Substitutions in a minibinder against an HxlR-type helix-turn-helix protein

The site on this HTH hxlR-type domain-containing protein posed a mixed chemical problem. Its helices offered leucine, isoleucine and aromatic side chains, while neighbouring loops presented positive charges and backbone polar groups. A binder had to cover the oily surface without leaving polar atoms stripped of water and unpaired.

Target sequence: MPKLPSNLAASECVRGDAALTRAFTLLGKRWSGIVLGCLRSGPAGFRELSRAIVGVSDSVLSDRLSELTEAGLITRTVDEGPPVTVSYALTTSGLALMPALDQISHWAQEHLPA

Starting design, a 75-residue minibinder: MSRAERVRRIRELLAEQNETLRRALGGGFDEEDIEEDLEVLATGDPDSEEYRNARANAFFRIALFALFVEALRRS

Modelled complex:
Amino acid sequence: MPKLPSNLAASECVRGDAALTRAFTLLGKRWSGIVLGCLRSGPAGFRELSRAIVGVSDSVLSDRLSELTEAGLITRTVDEGPPVTVSYALTTSGLALMPALDQISHWAQEHLPA
Amino acid sequence: MSRAERVRRIRELLAEQNETLRRALGGGFDEEDIEEDLEVLATGDPDSEEYRNARANAFFRIALFALFVEALRRS
Repeated sequence: MPKLPSNLAASECVRGDAALTRAFTLLGKRWSGIVLGCLRSGPAGFRELSRAIVGVSDSVLSDRLSELTEAGLITRTVDEGPPVTVSYALTTSGLALMPALDQISHWAQEHLPA
Repeated sequence: MSRAERVRRIRELLAEQNETLRRALGGGFDEEDIEEDLEVLATGDPDSEEYRNARANAFFRIALFALFVEALRRS
């Protein structure tokens, strides 16, 4: 239903096209939004995420976590306490993205009833 | 509307969004990822977590596109 306006000039799109393309490449991959949503409640380990996100394979989840880490949206943290644990958490940039994800959720609730 | 018709309409919408994204940005959503979600929506148990997640993935793409259009209008 939503579409780009047909009369939008290509030069207007190009002004932000590299950033927009990166955003779509990252956020448009399967599971990315769900992973980020899971981390909004706080840090989580790989097994916790794997169990929470039914249907994702371990290899795909690992790829998504690596990609989100490379993009600077999440960070991998080691807790030295016994036992040593590893968790993923939103960075400052990842936290800054949450209002946009809230707008996505809000839009979907209003416009995608089926 | 039948389940099959619903899945076909979602597929058509995402294909239109992808064509628009390719023209505007030179790339869009991964078609293999879209088809994986659509297969679950077509054949999976609607009460299962797998179905819920496939629906969430598909709807996230549709909503992400809508936000992108709005962002382009603001710039």

Structures and effects alike were computed rather than measured, by comparing how favourably a predictive model rated each interface. All substitutions were in the binder, and each step was judged against the current lead, initially the starting design.

1. The first step combined L13Y, R61T and F65Y. Leu13 had touched target Met1, Arg61 had grazed target Gly28 and Arg30, and Phe65 had brushed target Leu4 and Phe24. Predicted affinity was essentially unchanged, and the lead stood. None of the new residues held a steady contact, suggesting that the old contacts had contributed little.

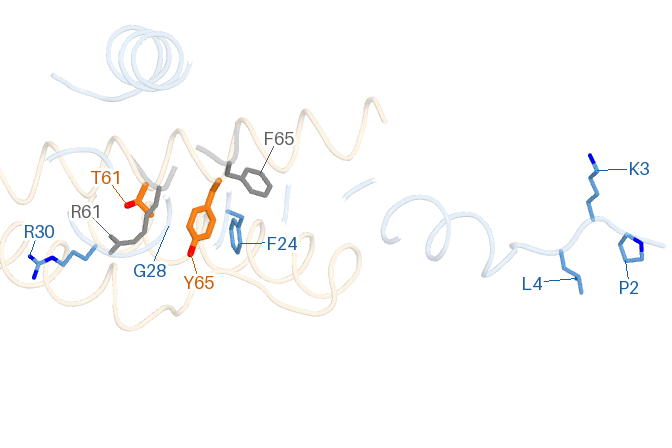
F65Y and R61T near target Leu4, Phe24, Gly28 and Arg30, with old side chains gray, new ones orange and target residues blue. In every panel, a dashed line is a polar contact in that particular model; the discussion ignores those that don't recur across predictions.

2. A24L and A54S replaced two alanines that had no steady contact with the target. The pair was predicted to boost binding and became the current lead. Leu24 still found no partner, but Ser54 hydrogen-bonded to target Arg30, a plausible source of the gain.

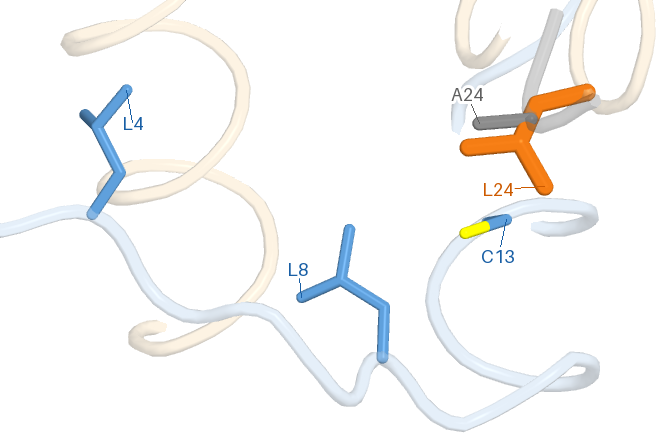
A24L with target Leu4, Leu8 and Cys13.

3. Next came L24F, D33W and N57V. Leu24 had no partner, whereas Asp33 and Asn57 had hydrogen-bonded to the backbone of target Arg30 and Trp31, respectively. Predicted affinity was lower, and the variant was dropped. Trp33 and Val57 still touched that loop, but both bonds vanished, perhaps at a combined cost.

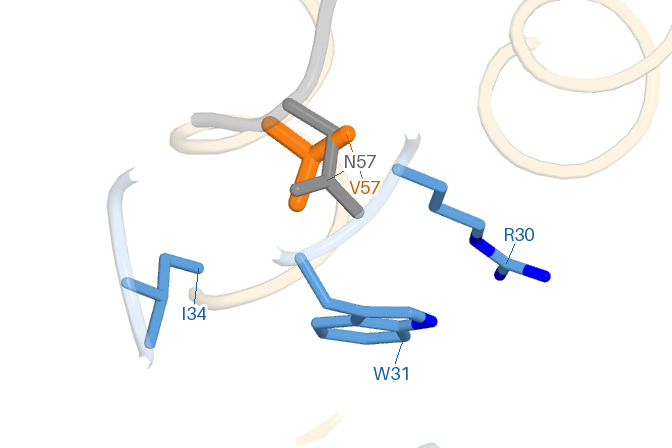
N57V beside target Arg30, Trp31 and Ile34.

4. E50A altered a residue skimming target Val54 and Gly55, and I62T one resting against target Trp107 and Leu112. Together they were predicted to diminish binding and were discarded. Thr62 kept the same neighbours, but its hydroxyl probably suited that oily surface less well.

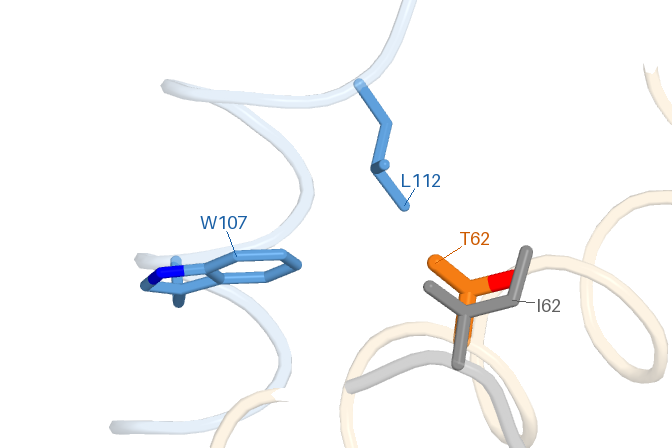
I62T against target Trp107 and Leu112.

5. E49P was paired with N53S. Glu49 had leaned on target Val54, while Asn53 had touched target Trp31 and Ile34 and hydrogen-bonded to the Val54 backbone. The lead stayed, as predicted affinity fell. Pro49 retained its contact and Ser53 its hydrogen bond, but the shorter serine missed Ile34 and may have covered too little surface.

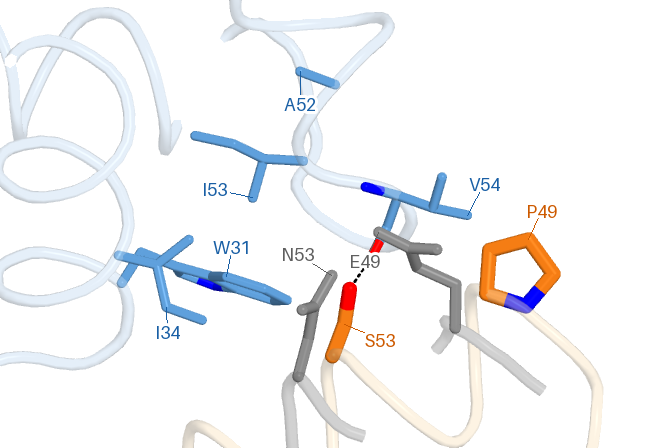
N53S and E49P near target Trp31, Ile34 and Val54.

6. This step introduced L25Y, N57I and F60L. Leu25 had met target Leu20 and Phe24, Asn57 had bonded to target Trp31, and Phe60 had sat among target Leu27, Gly33, Leu101 and Ile104. Predicted affinity was far lower, and the set was rejected. The binder could not be placed reliably, so blame was uncertain, although leucine may have underfilled the space left by the ring.

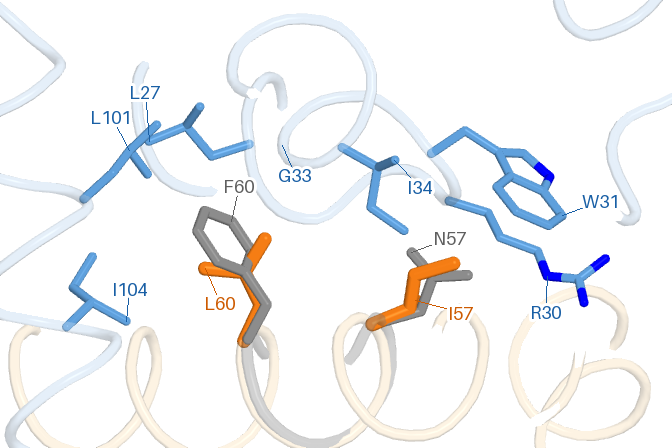
F60L and N57I with target Leu27, Trp31, Gly33, Leu101 and Ile104.

7. L25E and N57L revisited the contacts with target Leu20, Phe24 and Trp31, while F65T changed a residue grazing target Phe24. Binding was predicted to remain about the same, leaving the lead in place. Glu25 made only glancing contacts. Leu57 lost the backbone bond but lay against target Arg30, Trp31 and Ile34, so nonpolar contact may have compensated.

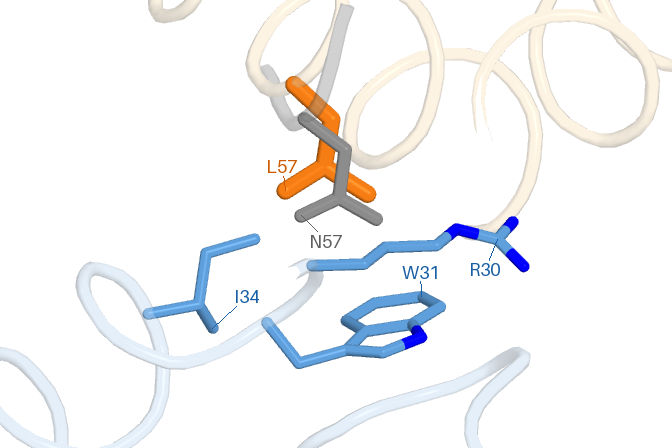
N57L beside target Arg30, Trp31 and Ile34.

8. D33Q and R61I changed two residues hydrogen-bonded to target backbone, Asp33 at Arg30 and Arg61 at Gly28. Arg61 also lay near the positive charge of target Arg30. Predicted affinity was higher, and both were carried forward. Gln33 kept its bond and reached target Lys29, while Ile61 settled on Gly28. Relief of charge repulsion may have helped, though removing Arg61 in step 1 had brought no net gain.

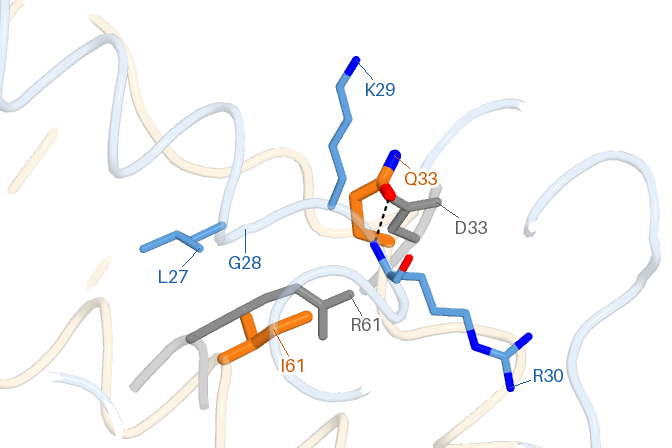
R61I and D33Q along target Leu27, Gly28, Lys29 and Arg30.

9. L24I, E36D and A56F followed. Leu24 lacked a partner, Glu36 formed a salt bridge with target Arg30, and Ala56 brushed target Ile34. The trio was predicted to diminish binding sharply and was set aside. Asp36 preserved the bridge and Phe56 pressed against Ile34, so the contacts did not explain the loss.

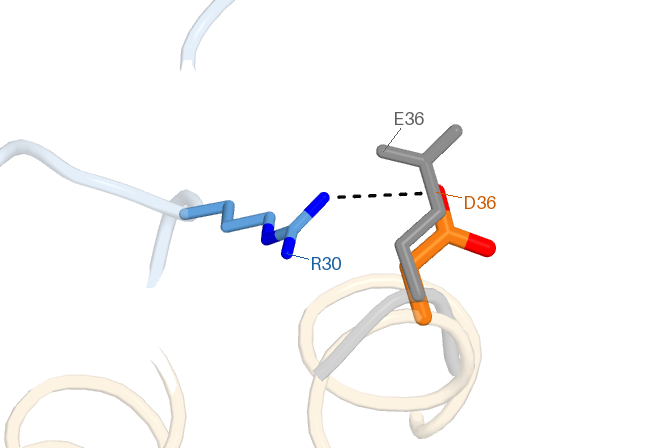
E36D with target Arg30.

10. G27K, N53T and F68A were tested together. Gly27 had no steady contact, Asn53 engaged target Trp31 and the Val54 backbone, and Phe68 covered target Leu20 and Phe24. Predicted affinity rose, making this the current lead. Lys27 only grazed target Thr21, and Ala68 kept both neighbours. Thr53 retained the backbone bond and added target Ile53, possibly through the methyl group that serine lacked.

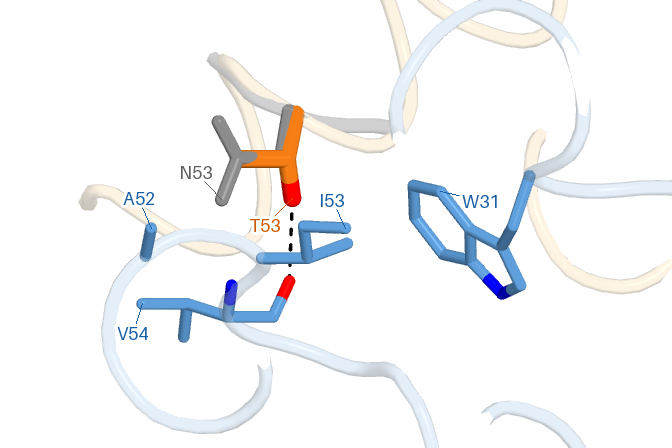
N53T among target Trp31, Ala52, Ile53 and Val54.

11. A63S and L64E acted on the third helix, where Ala63 nestled against target Ile104, Trp107 and Ala108, and Leu64 against target Phe24 and Leu27. A steep fall in predicted affinity ruled them out. No dependable binding arrangement emerged, probably because burying a hydroxyl and a carboxylate against nonpolar residues is costly.

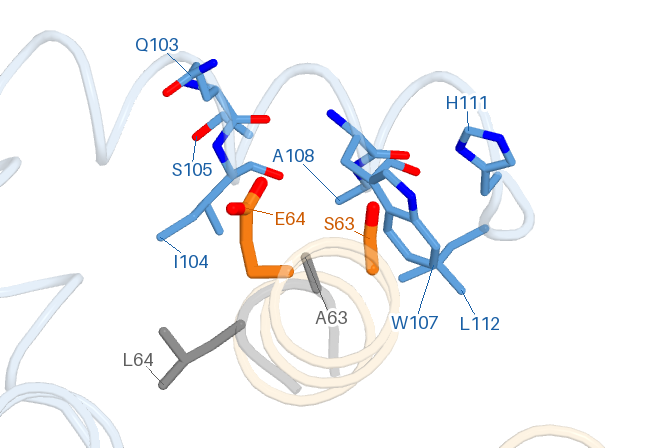
L64E and A63S, overlaid on the lead's pose, with target Ile104, Trp107 and Ala108.

12. D37P, I62F and S75D replaced, in order, a salt bridge to target Arg30, a contact with target Leu112 and a light touch on target Leu8. The variant was predicted to diminish binding greatly and was abandoned. Its position on the target was uncertain. Proline could have disrupted the second helix as well as the bridge, and Phe62 may have been too bulky.

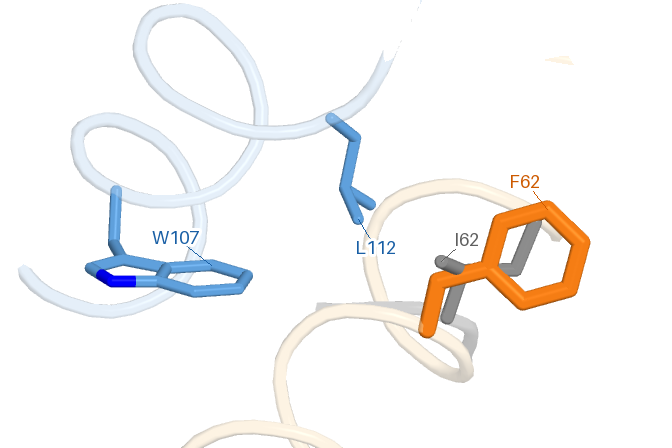
I62F near target Trp107 and Leu112.

13. Q33Y was combined with F65M. Gln33 had touched target Lys29 and bonded to the Arg30 backbone, and Phe65 had rested on target Phe24. Predicted affinity was much lower, so neither was kept. Both nonpolar contacts survived, but Tyr33 lacked the hydrogen bond, as Trp33 had, which may account for part of the decline.

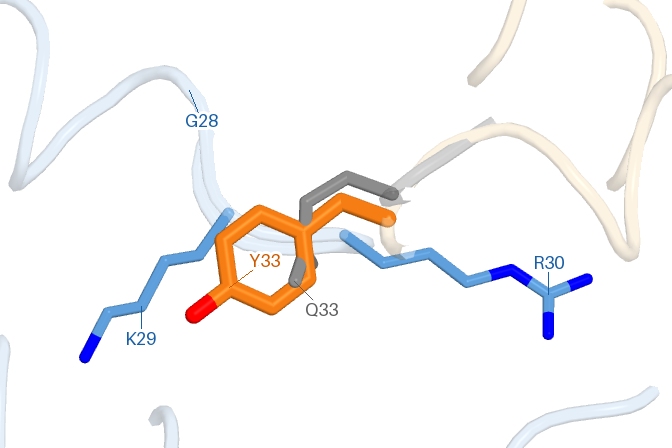
Q33Y beside target Gly28, Lys29 and Arg30.

14. Q33D and T53F altered residues bonded to the backbone of target Arg30 and Val54, respectively. The lead was retained, since this pair was predicted to diminish binding severely. Both bonds disappeared, although aspartate had made the first in earlier designs. Phe53 spread across target Trp31, Ile34, Ala52, Ile53 and Val54, but broader contact apparently could not compensate.

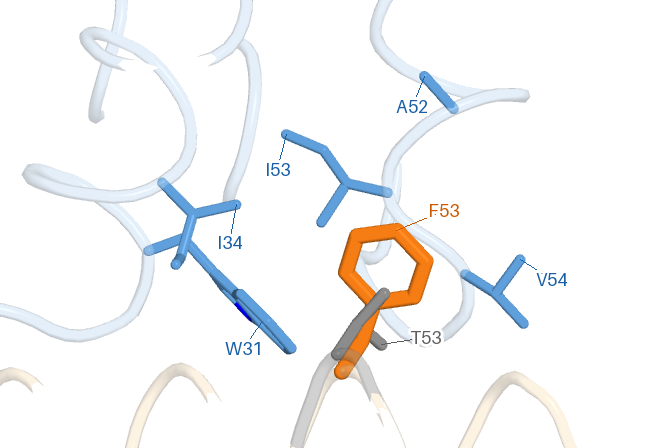
T53F among target Trp31, Ile34, Ala52, Ile53 and Val54.

15. The substitutions were F29W, S54F and A63R. Phe29 had touched target Thr21 and Phe24, Ser54 had bonded to target Arg30, and Ala63 had faced target Ile104, Trp107 and Ala108. Predicted affinity plunged, and the variant was dropped. No trustworthy complex was obtained. All three residues had grown, and arginine seemed especially ill suited to a snug nonpolar site.

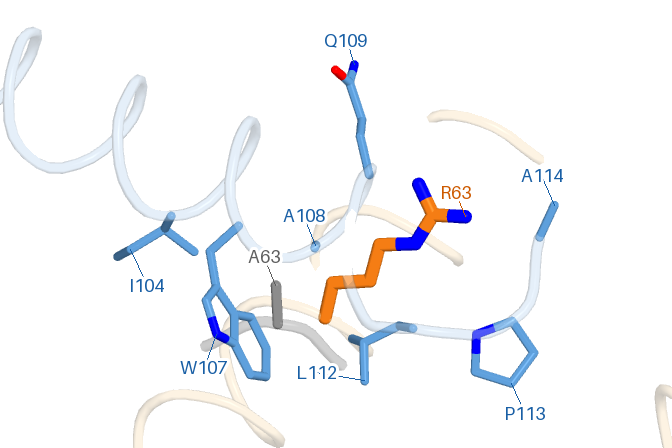
A63R with target Ile104, Trp107 and Ala108.

16. L25D and L67A removed leucines touching target Asp17 and target Ile104 and Trp107, respectively. With predicted affinity far lower, both were rejected. Asp25 merely skimmed target Thr21, and Ala67 held no steady contact. Because an acid at position 25 had been tolerated in step 7, shortening Leu67 was the likelier cause.

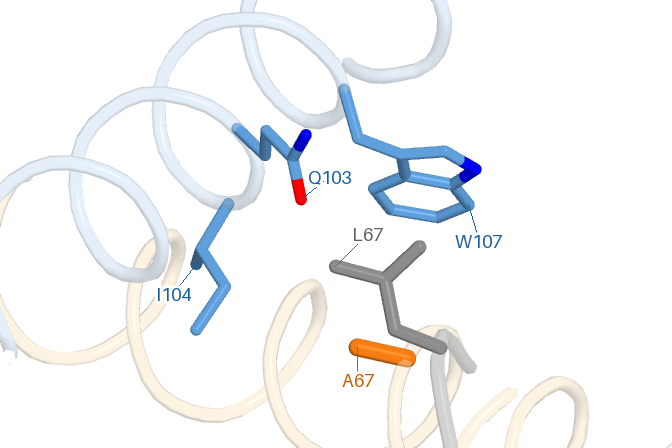
L67A near target Gln103, Ile104 and Trp107.

17. I10Y, E49P and I61M came next. Ile10 had no steady partner, Glu49 touched target Val54, and Ile61 lightly brushed the target from Leu27 to Arg30. The combination was predicted to boost binding and became the current lead. Tyr10 reached target Pro113 and Met61 lay against target Gly28, either of which could have helped. Pro49 kept its contact, and its presence here pointed to N53S as the liability in step 5.

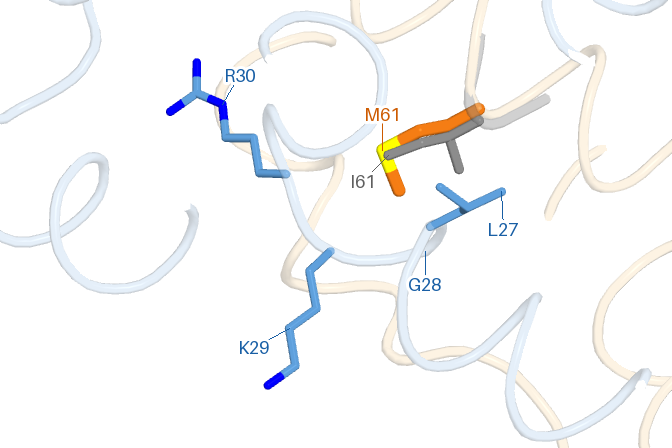
I61M along target Leu27, Gly28, Lys29 and Arg30.

18. F59M, F60Y and L72I were applied together. Phe59 had covered target Leu112 and Pro113, Phe60 target Gly33, Leu101 and Ile104, and Leu72 target Leu20. Predicted affinity dropped markedly, and the lead stood. Met59 exchanged Pro113 for target Ala108, and Ile72 lost its contact. Tyr60 bonded to the target Leu27 backbone but left Leu101, suggesting a poorer fit.

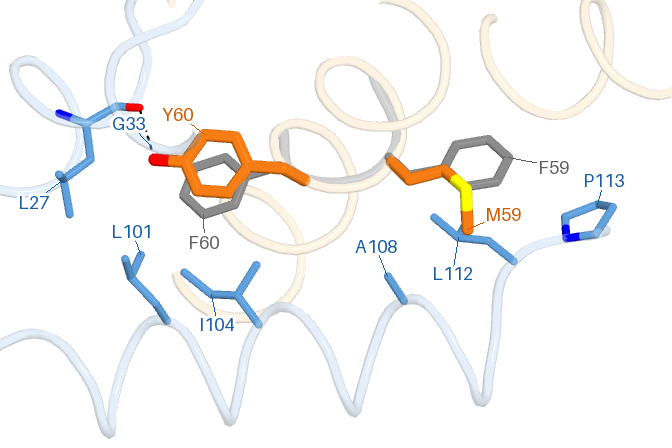
F60Y and F59M with target Leu27, Gly33, Leu101, Ile104 and Leu112.

The best design came from step 17 and carried I10Y, A24L, G27K, D33Q, E49P, N53T, A54S, R61M and F68A. Its predicted affinity was far higher than that of the starting design, and its interface was modelled with confidence.

Final design: MSRAERVRRYRELLAEQNETLRRLLGKGFDEEQIEEDLEVLATGDPDSPEYRTSRANAFFMIALFALAVEALRRS

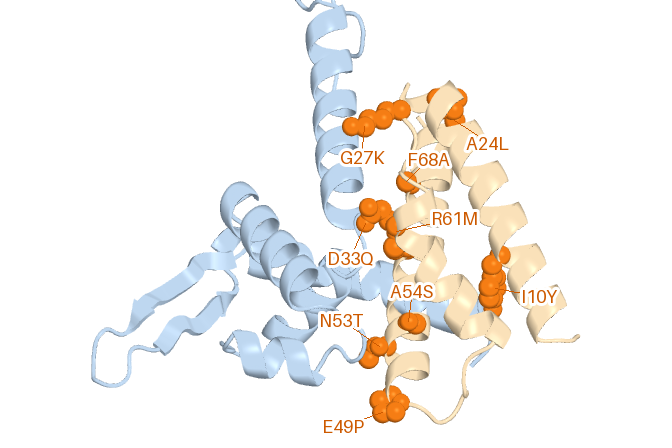
The final complex, with the target pale blue, the binder pale orange and side chains that differ from the start as orange spheres.

Because substitutions always came in groups, individual preferences remained inferences. The predictions favoured a nonpolar face on the binder's third helix: Phe60 against target Leu101 and Ile104, Phe59 and Ile62 against target Leu112, a small Ala63 and a larger Leu67 against target Ile104 and Trp107, and Leu64 against target Phe24 and Leu27. Uncharged Met61 appeared to suit target Gly28, and Tyr10 extended the interface to target Pro113.

Along the target's loops, the predictions favoured backbone hydrogen bonds from binder Gln33 to Arg30 and from binder Thr53 to Val54, with binder Glu36 and Asp37 balancing the charge of Arg30. Binder Asn57 bonded to target Trp31, although leucine was tolerated there. The predictions weighed against aromatic residues at binder positions 33 and 53, polar or charged residues at 62 to 64, replacing Phe60 and shortening Leu67.